Client: How does an antibody grip a patch where oily leucine and aromatic side chains sit among charged arginines and aspartates? That is the problem posed by this site on a peptidoglycan binding-like domain-containing protein.

The target sequence is: MLSLGDSGPEVSELQSRLLRIPDVYAGGSVNGQYDQSLASAVARFQLWYGIRGDEDGVYGDDTRRDLESRTRDLESGT

The starting antibody Fv is: VH: QVQLVQSGAEVKKPGASVKVSCKAFGYTSTDSLMHWVRQAPGQGLEWVGWIKQDDGGTRYAQKFQGRVTMTRDTSISTAYMELSRLRSDDTAVYYCARSLLGPPLYLDSWGQGTMVTVSS VL: DIQMTQSPSSVSASVGDRVTIACQASQYISSYLNWYQQRPGKAPQLLIYAASNLQSGVPSRFSGSGSGTDFTLTINSLQPEDFATYYCQQTYSYPLTFGGGTKLEIK

Here is the predicted structure of the unmutated complex.
Amino acid sequence: MLSLGDSGPEVSELQSRLLRIPDVYAGGSVNGQYDQSLASAVARFQLWYGIRGDEDGVYGDDTRRDLESRTRDLESGT
Amino acid sequence: QVQLVQSGAEVKKPGASVKVSCKAFGYTSTDSLMHWVRQAPGQGLEWVGWIKQDDGGTRYAQKFQGRVTMTRDTSISTAYMELSRLRSDDTAVYYCARSLLGPPLYLDSWGQGTMVTVSS
Amino acid sequence: DIQMTQSPSSVSASVGDRVTIACQASQYISSYLNWYQQRPGKAPQLLIYAASNLQSGVPSRFSGSGSGTDFTLTINSLQPEDFATYYCQQTYSYPLTFGGGTKLEIK
């Protein structure tokens, strides 16, 4: 689970994946910092793609599962 | 074309619950959200929330959290909205409306509306 | 919550007139703004999605423009069937919110 205030390589991976989803994190940075901009982008992803279970703006298991499903190229390319 | 047909008008007393149904015809995708939007007499539109058709996941406007429950029965292509602990200011026409998943979200098909009247 | 402010709240116009309706968001919403038409006693119907895209079957006399916080709906050469209430809606942020409506009446 990642949320506002977290940092590190897992946050960078989240940012990279969100940038592949149209318009959800437009102009966002891959800087490893879970700031308010990233929390808003996670919440927008949850709203637009109908994610159950996770708190708004929190990158939990349900959000991760759906996002990873939509961005599988990163899994095979890394 | 998706066509949405809602259940008939309801008259309820304060403190009761109401359950409105919305049956879809010409339905072709499980990648959709069923939204519920209400309109009090002579007033504008208010989003209540949505239910995701494929897994039953829901999001509700904070104002309705704890009082609204949305469900669906995919075997009969029907979505439901139940509102509990009714008050007189819940008197409104309740619409179901569909969007596809993903941006941009827009409500491309609407039911005819269900009038719910809450009176003592 | 993002508040959507429509202006004017009502307008009187004649068949053949051009009408412009404004919608302002309290926060940035990119172009995630829809327009709906509601005729008396009827459900709303989608006119325009994502600020400027005409829904299939909507006459070309309807157009939308704007991005960020300021949006407009324009109706060129009004027809009798256009006298209705118009609502904008943002879908950028939870919860989804509508404008208060603009009632277009025949003069």
């Amino acid at each position: 689970m990642l949320s506002l205030g977290d940092s590190g390589p897992e946050v960078s991976e989240l940012q990279s994946r969100l940038l592949r989803i149209p318009d959800v994190y437009a102009g966002g940075s891959v800087n490893g910092q879970y700031d308010q901009s990233l929390a808003s982008a996670v919440a927008r992803f949850q709203l637009w793609y109908g994610i159950r279970g996770d708190e708004d703006g929190v990158y939990g298991d349900d959000t991760r599962r759906d996002l990873e499903s939509r961005t599988r190229d990163l899994e095979s390319g890394t | 074309q998706v066509q949405l047909v809602q259940s008939g008008a309801e008259v309820k007393k304060p403190g009761a619950s109401v359950k409105v149904s919305c049956k879809a015809f010409g339905y072709t995708s499980t990648d959709s959200l069923m939204h519920w939007v209400r309109q009090a007499p002579g007033q504008g539109l208010e989003w209540v929330g949505w239910i995701k058709q494929d897994d039953g996941g829901t999001r509700y406007a904070q104002k309705f959290q704890g009082r609204v429950t949305m469900t669906r029965d995919t075997s009969i292509s029907t979505a439901y909205m139940e509102l509990s602990r009714l008050r007189s200011d819940d008197t409104a026409v309740y619409y179901c409306a569909r969007s596809l998943l993903g941006p941009p979200l827009y409500l491309d098909s609407w039911g005819q509306g269900t009038m719910v009247t809450v009176s003592s | 919550d993002i508040q959507m402010t429509q202006s004017p709240s009502s307008v009187s116009a004649s068949v053949g007139d051009r009408v412009t309706i404004a919608c302002q968001a309290s926060q940035y919403i990119s172009s995630y703004l829809n327009w709906y038409q509601q005729r008396p006693g009827k459900a709303p119907q989608l006119l325009i999605y994502a600020a400027s895209n005409l829904q299939s079957g909507v006459p070309s006399r309807f157009s939308g423009s704007g991005s960020g916080t300021d949006f407009t709906l324009t109706i060129n050469s009004l027809q009798p069937e256009d006298f209705a209430t118009y609502y904008c809606q943002q879908t950028y942020s939870y919860p989804l919110t509508f404008g208060g409506g603009t009632k277009l009446e025949i003069k």

Consultant: It has to cover the oily groups while leaving the polar ones with partners or water. Every structure and binding change here is a computer prediction, not a measurement. Numbering is sequential along each chain, and binder residues carry a VH or VL label.

In the starting model, VH P103, VH L105, VL Y32 and VL Y92 surround target W48, while VH L105 and VL L96 cover target L47. Hydrogen bonds and a salt bridge link the binder to nearby charged residues.

Client: Does VH R59E reduce the binder's affinity for the target?

Consultant: Yes, predicted affinity falls sharply. VH R59, in CDR-H2, forms a salt bridge with target D56 and a hydrogen bond to the backbone of target I51. Glutamate loses both and sets a negative charge beside that aspartate, probably turning attraction into repulsion. The starting design remains the current lead.

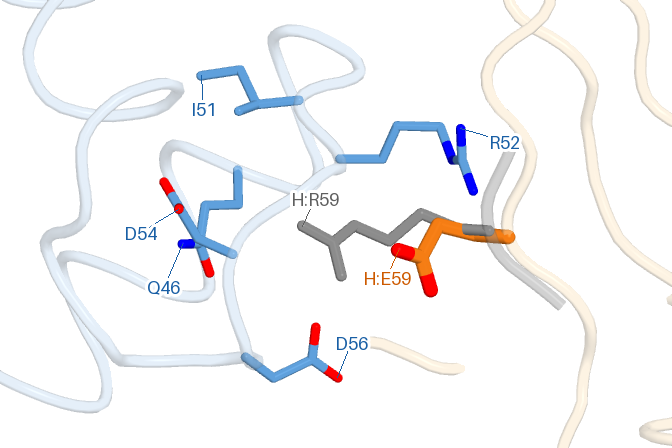
VH R59E near target Q46, I51, R52, D54 and D56, with the old side chain gray, the new one orange and target residues blue. Dashes in these pictures mark polar contacts in a single prediction; a bond that most other predictions lack is treated as absent in the text.

Client: Does the VL L96R design bind less well than the current lead?

Consultant: Yes, it is predicted to bind far less well. This CDR-L3 leucine rests against target L47. With arginine there is no reliable model of the complex, so I can only infer that a charge suits this oily contact poorly.

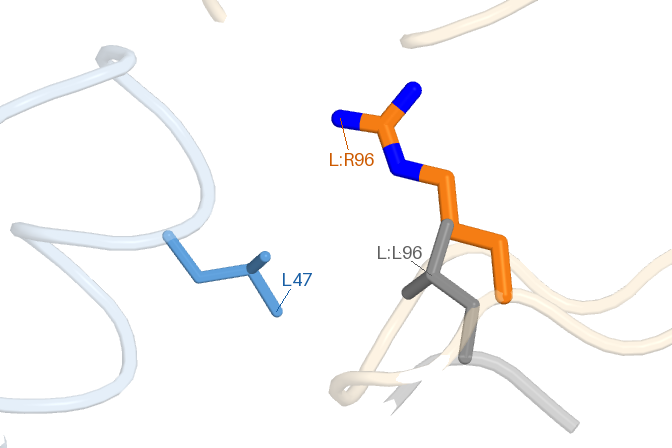
VL L96R beside target L47.

Client: Would VH L105Y make binding weaker or stronger?

Consultant: Much weaker, the prediction says. The CDR-H3 leucine fits against target L47 and W48, whereas tyrosine only grazes them. VH D55 gains a salt bridge with target R52 and VL Y94 meets target L47, but these apparently cannot replace the leucine's fit.

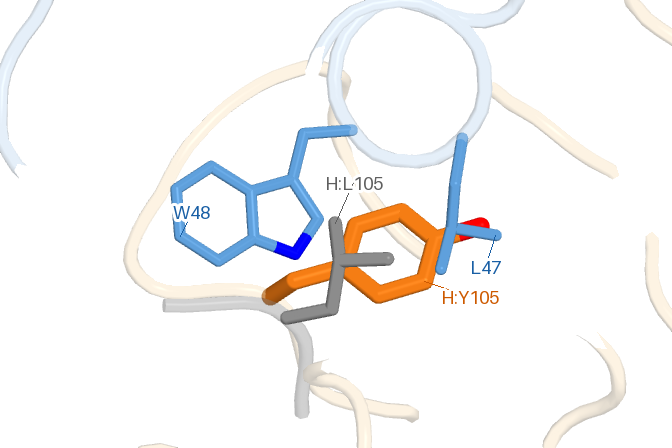
VH L105Y with target L47 and W48.

Client: Does VL T91W loosen the binder's hold on the target?

Consultant: Yes, the modelled hold is greatly reduced. This CDR-L3 position keeps its backbone hydrogen bond to target W48, and the new ring adds packing there. VH D55 also pairs with target R52, and VL Y94 contacts target L47. These gains do not explain the loss, though tryptophan may be too bulky here.

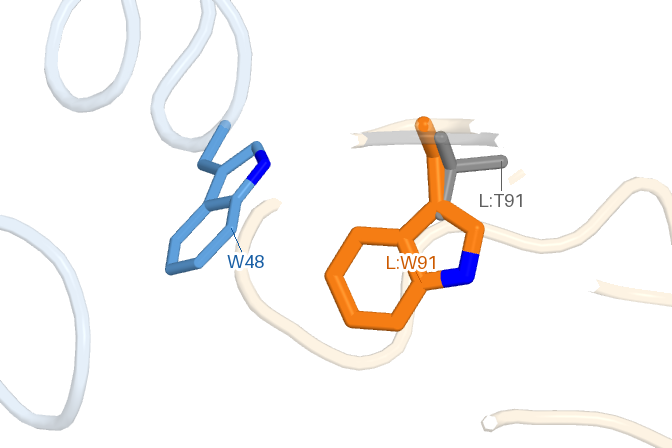
VL T91W beside target W48.

Client: Is VL Y32T expected to increase affinity?

Consultant: No, a large decrease is expected. The CDR-L1 tyrosine lies against target D23 and W48 and hydrogen-bonds to the aspartate. Threonine keeps only the tryptophan contact, while VL Y94 picks up target L47. A small polar side chain may be a poor cover for the tryptophan ring.

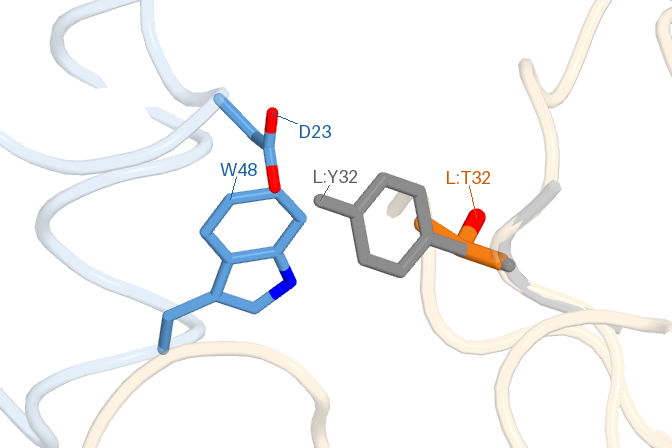
VL Y32T with target D23 and W48.

Client: Does VH G102S lower affinity?

Consultant: Yes, computed affinity drops steeply. This CDR-H3 glycine makes a backbone-to-backbone hydrogen bond with target W48. The serine design yields no dependable bound structure. Glycine allows backbone angles that other residues resist, so this loop may be unable to accommodate the change.

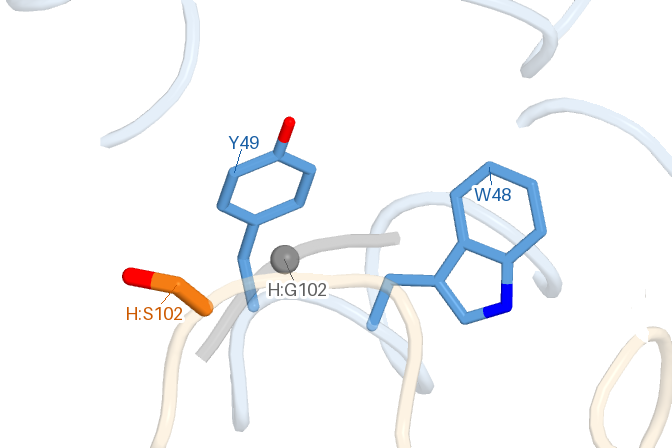
VH G102S near target W48 and Y49.

Client: Does the VL S93I design bind less well than the current lead?

Consultant: No, about as well, by prediction. Serine and isoleucine alike only brush target R44 and L47 from this CDR-L3 position, so the added oily surface seems to find little use. The mutation is not carried forward.

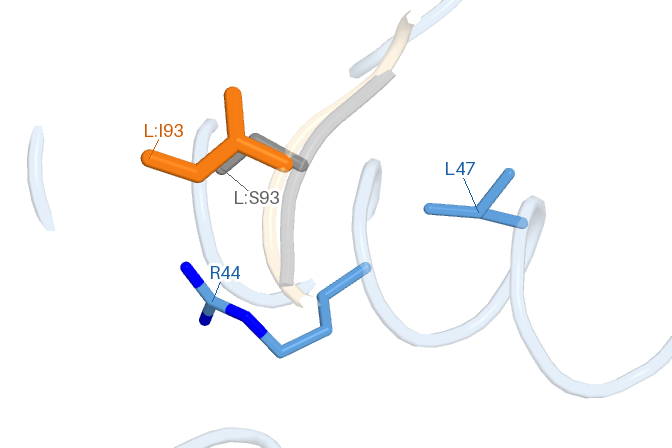
VL S93I near target R44 and L47.

Client: Would the VL Y92L design bind more weakly or more strongly?

Consultant: More weakly, according to the model. Leucine still lies against target R44 and W48, but this CDR-L3 position loses its backbone hydrogen bond to the arginine, perhaps because the loop shifts. New contacts from VH P103 to target P22 and D23 do not appear to compensate.

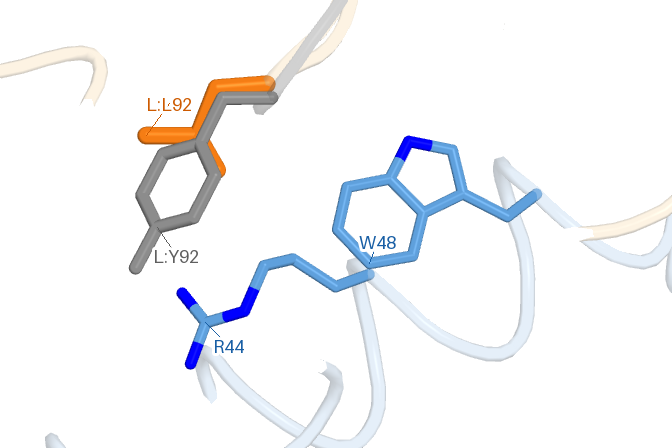
VL Y92L with target R44 and W48.

Client: Does VL T91I reduce how well the binder holds on?

Consultant: Yes, the predicted hold is reduced. The backbone bond to target W48 survives, and both VH P103 and VL Y94 gain contacts. However, hydrogen bonds vanish between VL Y32 and target D23 and between VH R59 and target I51, and VH K52 leaves target G50. The larger side chain may nudge the whole interface.

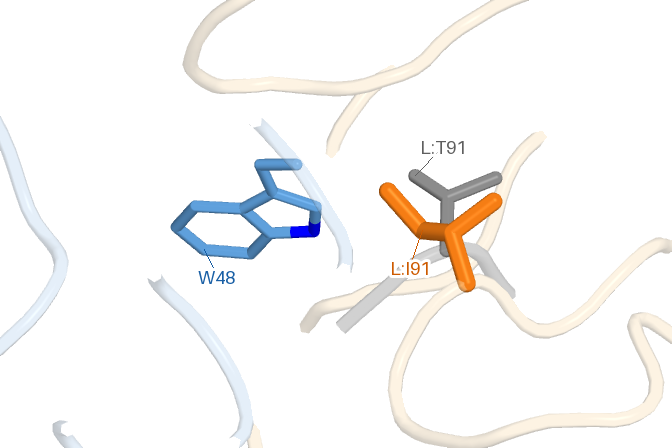
VL T91I beside target W48.

Client: Should VH L105D increase affinity?

Consultant: No, a large decrease is expected. The leucine covers target L47 and W48, and the aspartate design cannot be placed on the target with any certainty. Burying a carboxylate against those side chains would probably be costly. Taken with the tyrosine result, this suggests that both shape and oiliness matter.

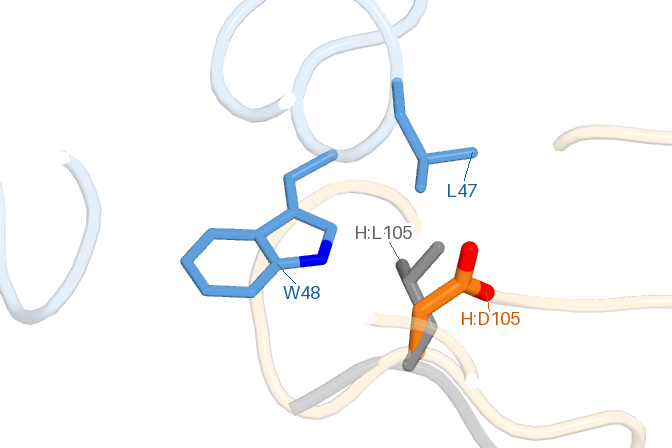
VH L105D with target L47 and W48.

Client: Does VH P103I reduce affinity?

Consultant: Yes, modelled affinity decreases greatly. The CDR-H3 proline contacts target W48 and Y49, while isoleucine contacts target W48 and P22. VH L101 also loses target Y49, although VL Y94 gains target L47. The proline ring may help shape the loop against the target. The current lead is still the starting design.

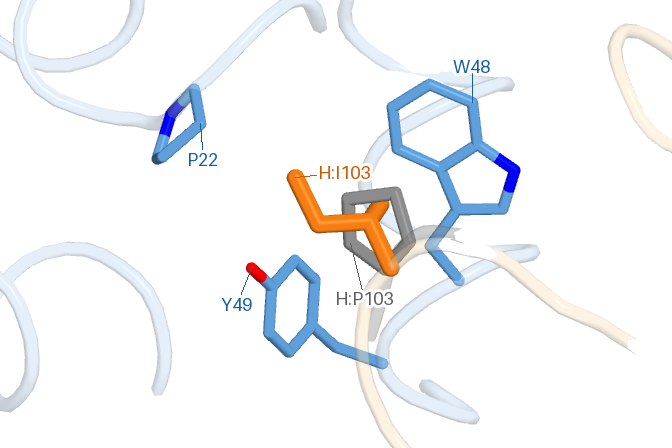
VH P103I among target P22, W48 and Y49.

Client: Does the VH P104G design bind less well than the current lead?

Consultant: No, it is predicted to bind better, and it becomes the current lead. This CDR-H3 proline has no consistent target contact, and glycine merely skims target W48. VL Y94 gains target L47, but VH P103 loses target Y49, VH R59 loses its bond to target I51, and VH K52 nears the similarly charged target R70. The contacts do not explain the gain. A more flexible loop may simply settle with less strain.

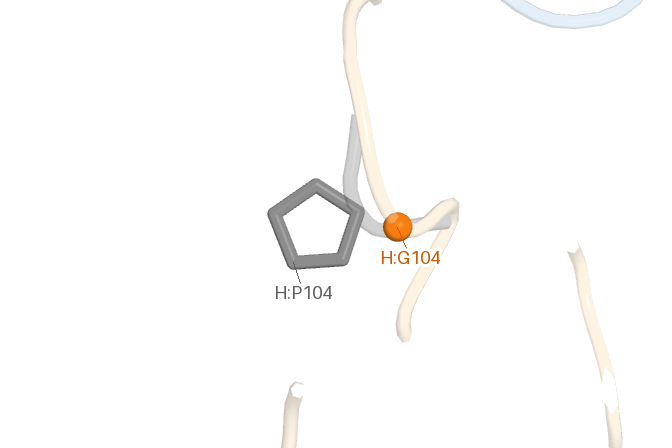
VH P104G, with no target residue close enough to be drawn.

Client: On that lead, would VL Y92F weaken binding or strengthen it?

Consultant: Probably neither, as the predictions are roughly equal. Phenylalanine preserves both the packing against target R44 and the backbone hydrogen bond to it. Given the leucine result, the aromatic ring seems to matter more than the hydroxyl. The current lead keeps tyrosine.

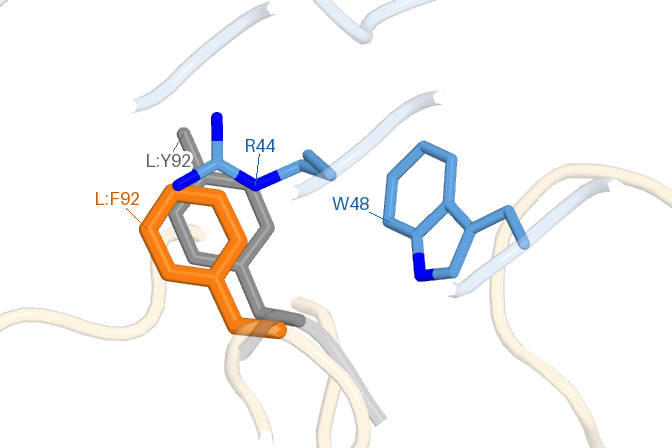
VL Y92F with target R44 and W48.

Client: Does VH L33F loosen the hold?

Consultant: Yes, the computed hold is far weaker. The CDR-H1 leucine hardly reaches target L47 and G50, while phenylalanine presses on target W48, Y49 and G50. Meanwhile, VH W50 and VL L96 lose target L47, and VL Y92 loses its backbone bond to target R44. The ring appears to make its contacts by displacing others.

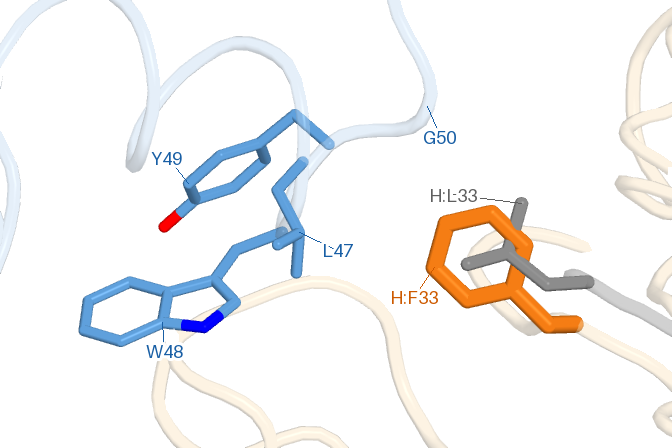
VH L33F near target L47, W48, Y49 and G50.

Client: With VH P104G in place, is VH G102S expected to increase affinity?

Consultant: No, little change is expected, and the mutation is not kept. Serine gives up the backbone bond to target W48 and only lightly touches target W48 and Y49, while VH D55 settles against target R52. The same mutation is very costly in the starting design, so the new glycine may supply the flexibility to absorb it.

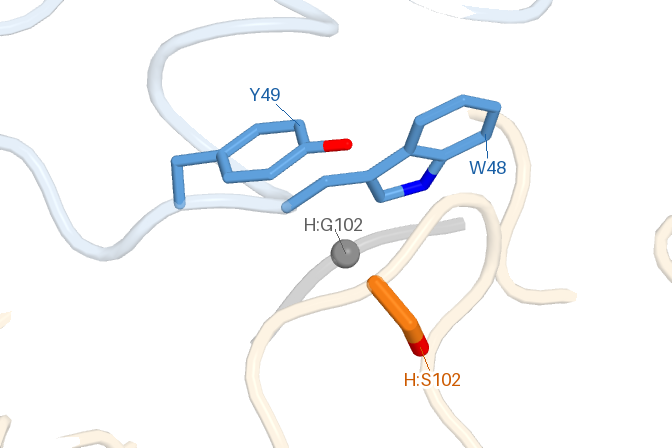
VH G102S near target W48 and Y49.

Client: Does VH G104L reduce affinity?

Consultant: Yes, predicted affinity falls a long way. Glycine's faint contact with target W48 disappears, and leucine finds no lasting partner, which hardly accounts for so large a loss. Since glycine outperforms both proline and leucine, small size or backbone freedom is the likelier explanation.

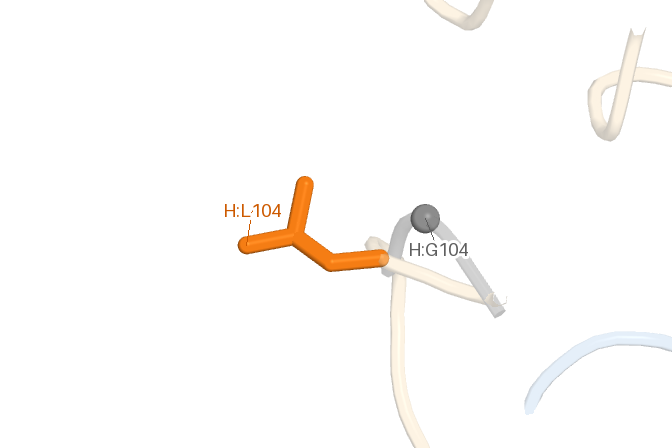
VH G104L, with no target residue near enough to be shown.

Client: Does the VL Y32I design bind less well than the current lead?

Consultant: No, it binds better in the model and becomes the current lead. Isoleucine stays against target W48 but gives up the hydrogen bond and packing with target D23. Elsewhere, VH K52 no longer sits close to target R70, which may relieve repulsion. Threonine loses the same aspartate contacts and fares badly, so isoleucine's larger oily surface may suit the tryptophan better. The threonine design lacks VH P104G, however, so the comparison is imperfect.

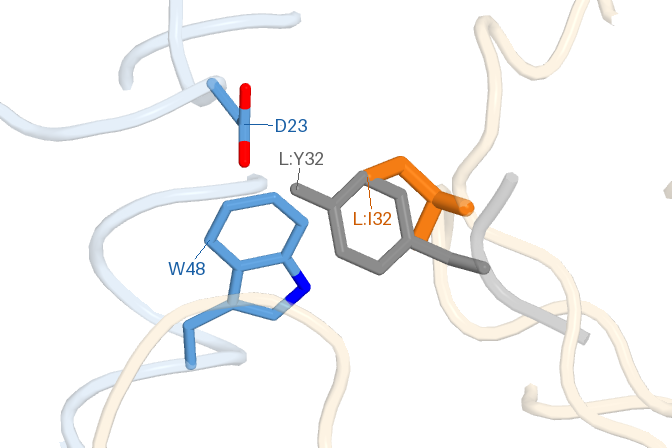
VL Y32I with target D23 and W48.

Client: Which design is best overall?

Consultant: VH P104G + VL Y32I, which is predicted to bind far better than the start and has a confidently modelled interface.

Its sequence is: VH: QVQLVQSGAEVKKPGASVKVSCKAFGYTSTDSLMHWVRQAPGQGLEWVGWIKQDDGGTRYAQKFQGRVTMTRDTSISTAYMELSRLRSDDTAVYYCARSLLGPGLYLDSWGQGTMVTVSS VL: DIQMTQSPSSVSASVGDRVTIACQASQYISSILNWYQQRPGKAPQLLIYAASNLQSGVPSRFSGSGSGTDFTLTINSLQPEDFATYYCQQTYSYPLTFGGGTKLEIK

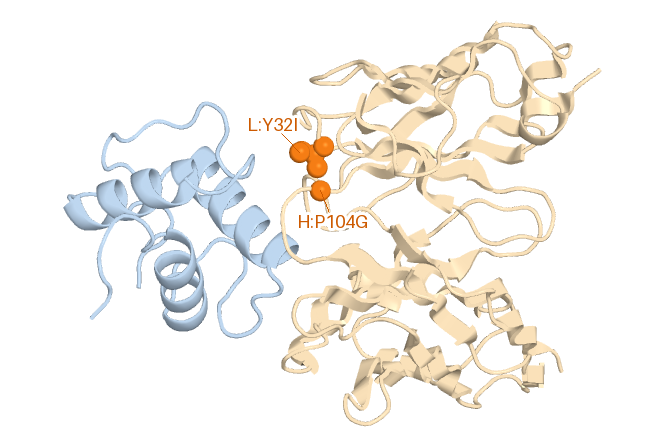
The whole final complex, with the target pale blue, the binder pale orange and VH P104G + VL Y32I marked by orange spheres.

Client: What does this target want from a binder?

Consultant: The predictions favor a closely fitted, oily cover over target L47 and W48. VH L105 spans both, VH P103 and VL I32 meet the tryptophan, and VH W50, VL Y94 and VL L96 meet the leucine. The backbones of VH G102 and VL T91 add hydrogen bonds to target W48. Around that core, the predictions favor a positive residue at VH 59 facing target D56, an aromatic ring at VL 92 against target R44, and glycine at VH 104. A hydrogen bond to target D23 appears dispensable.

They disfavor a negative charge near target D56, charges in the oily core, threonine at VL 32, and bulkier replacements at VH 33, VH 103, VH 104, VH 105 or VL 91. Extra contacts alone do not ensure better predicted binding, and what a loop tolerates at one position can depend on its neighbors.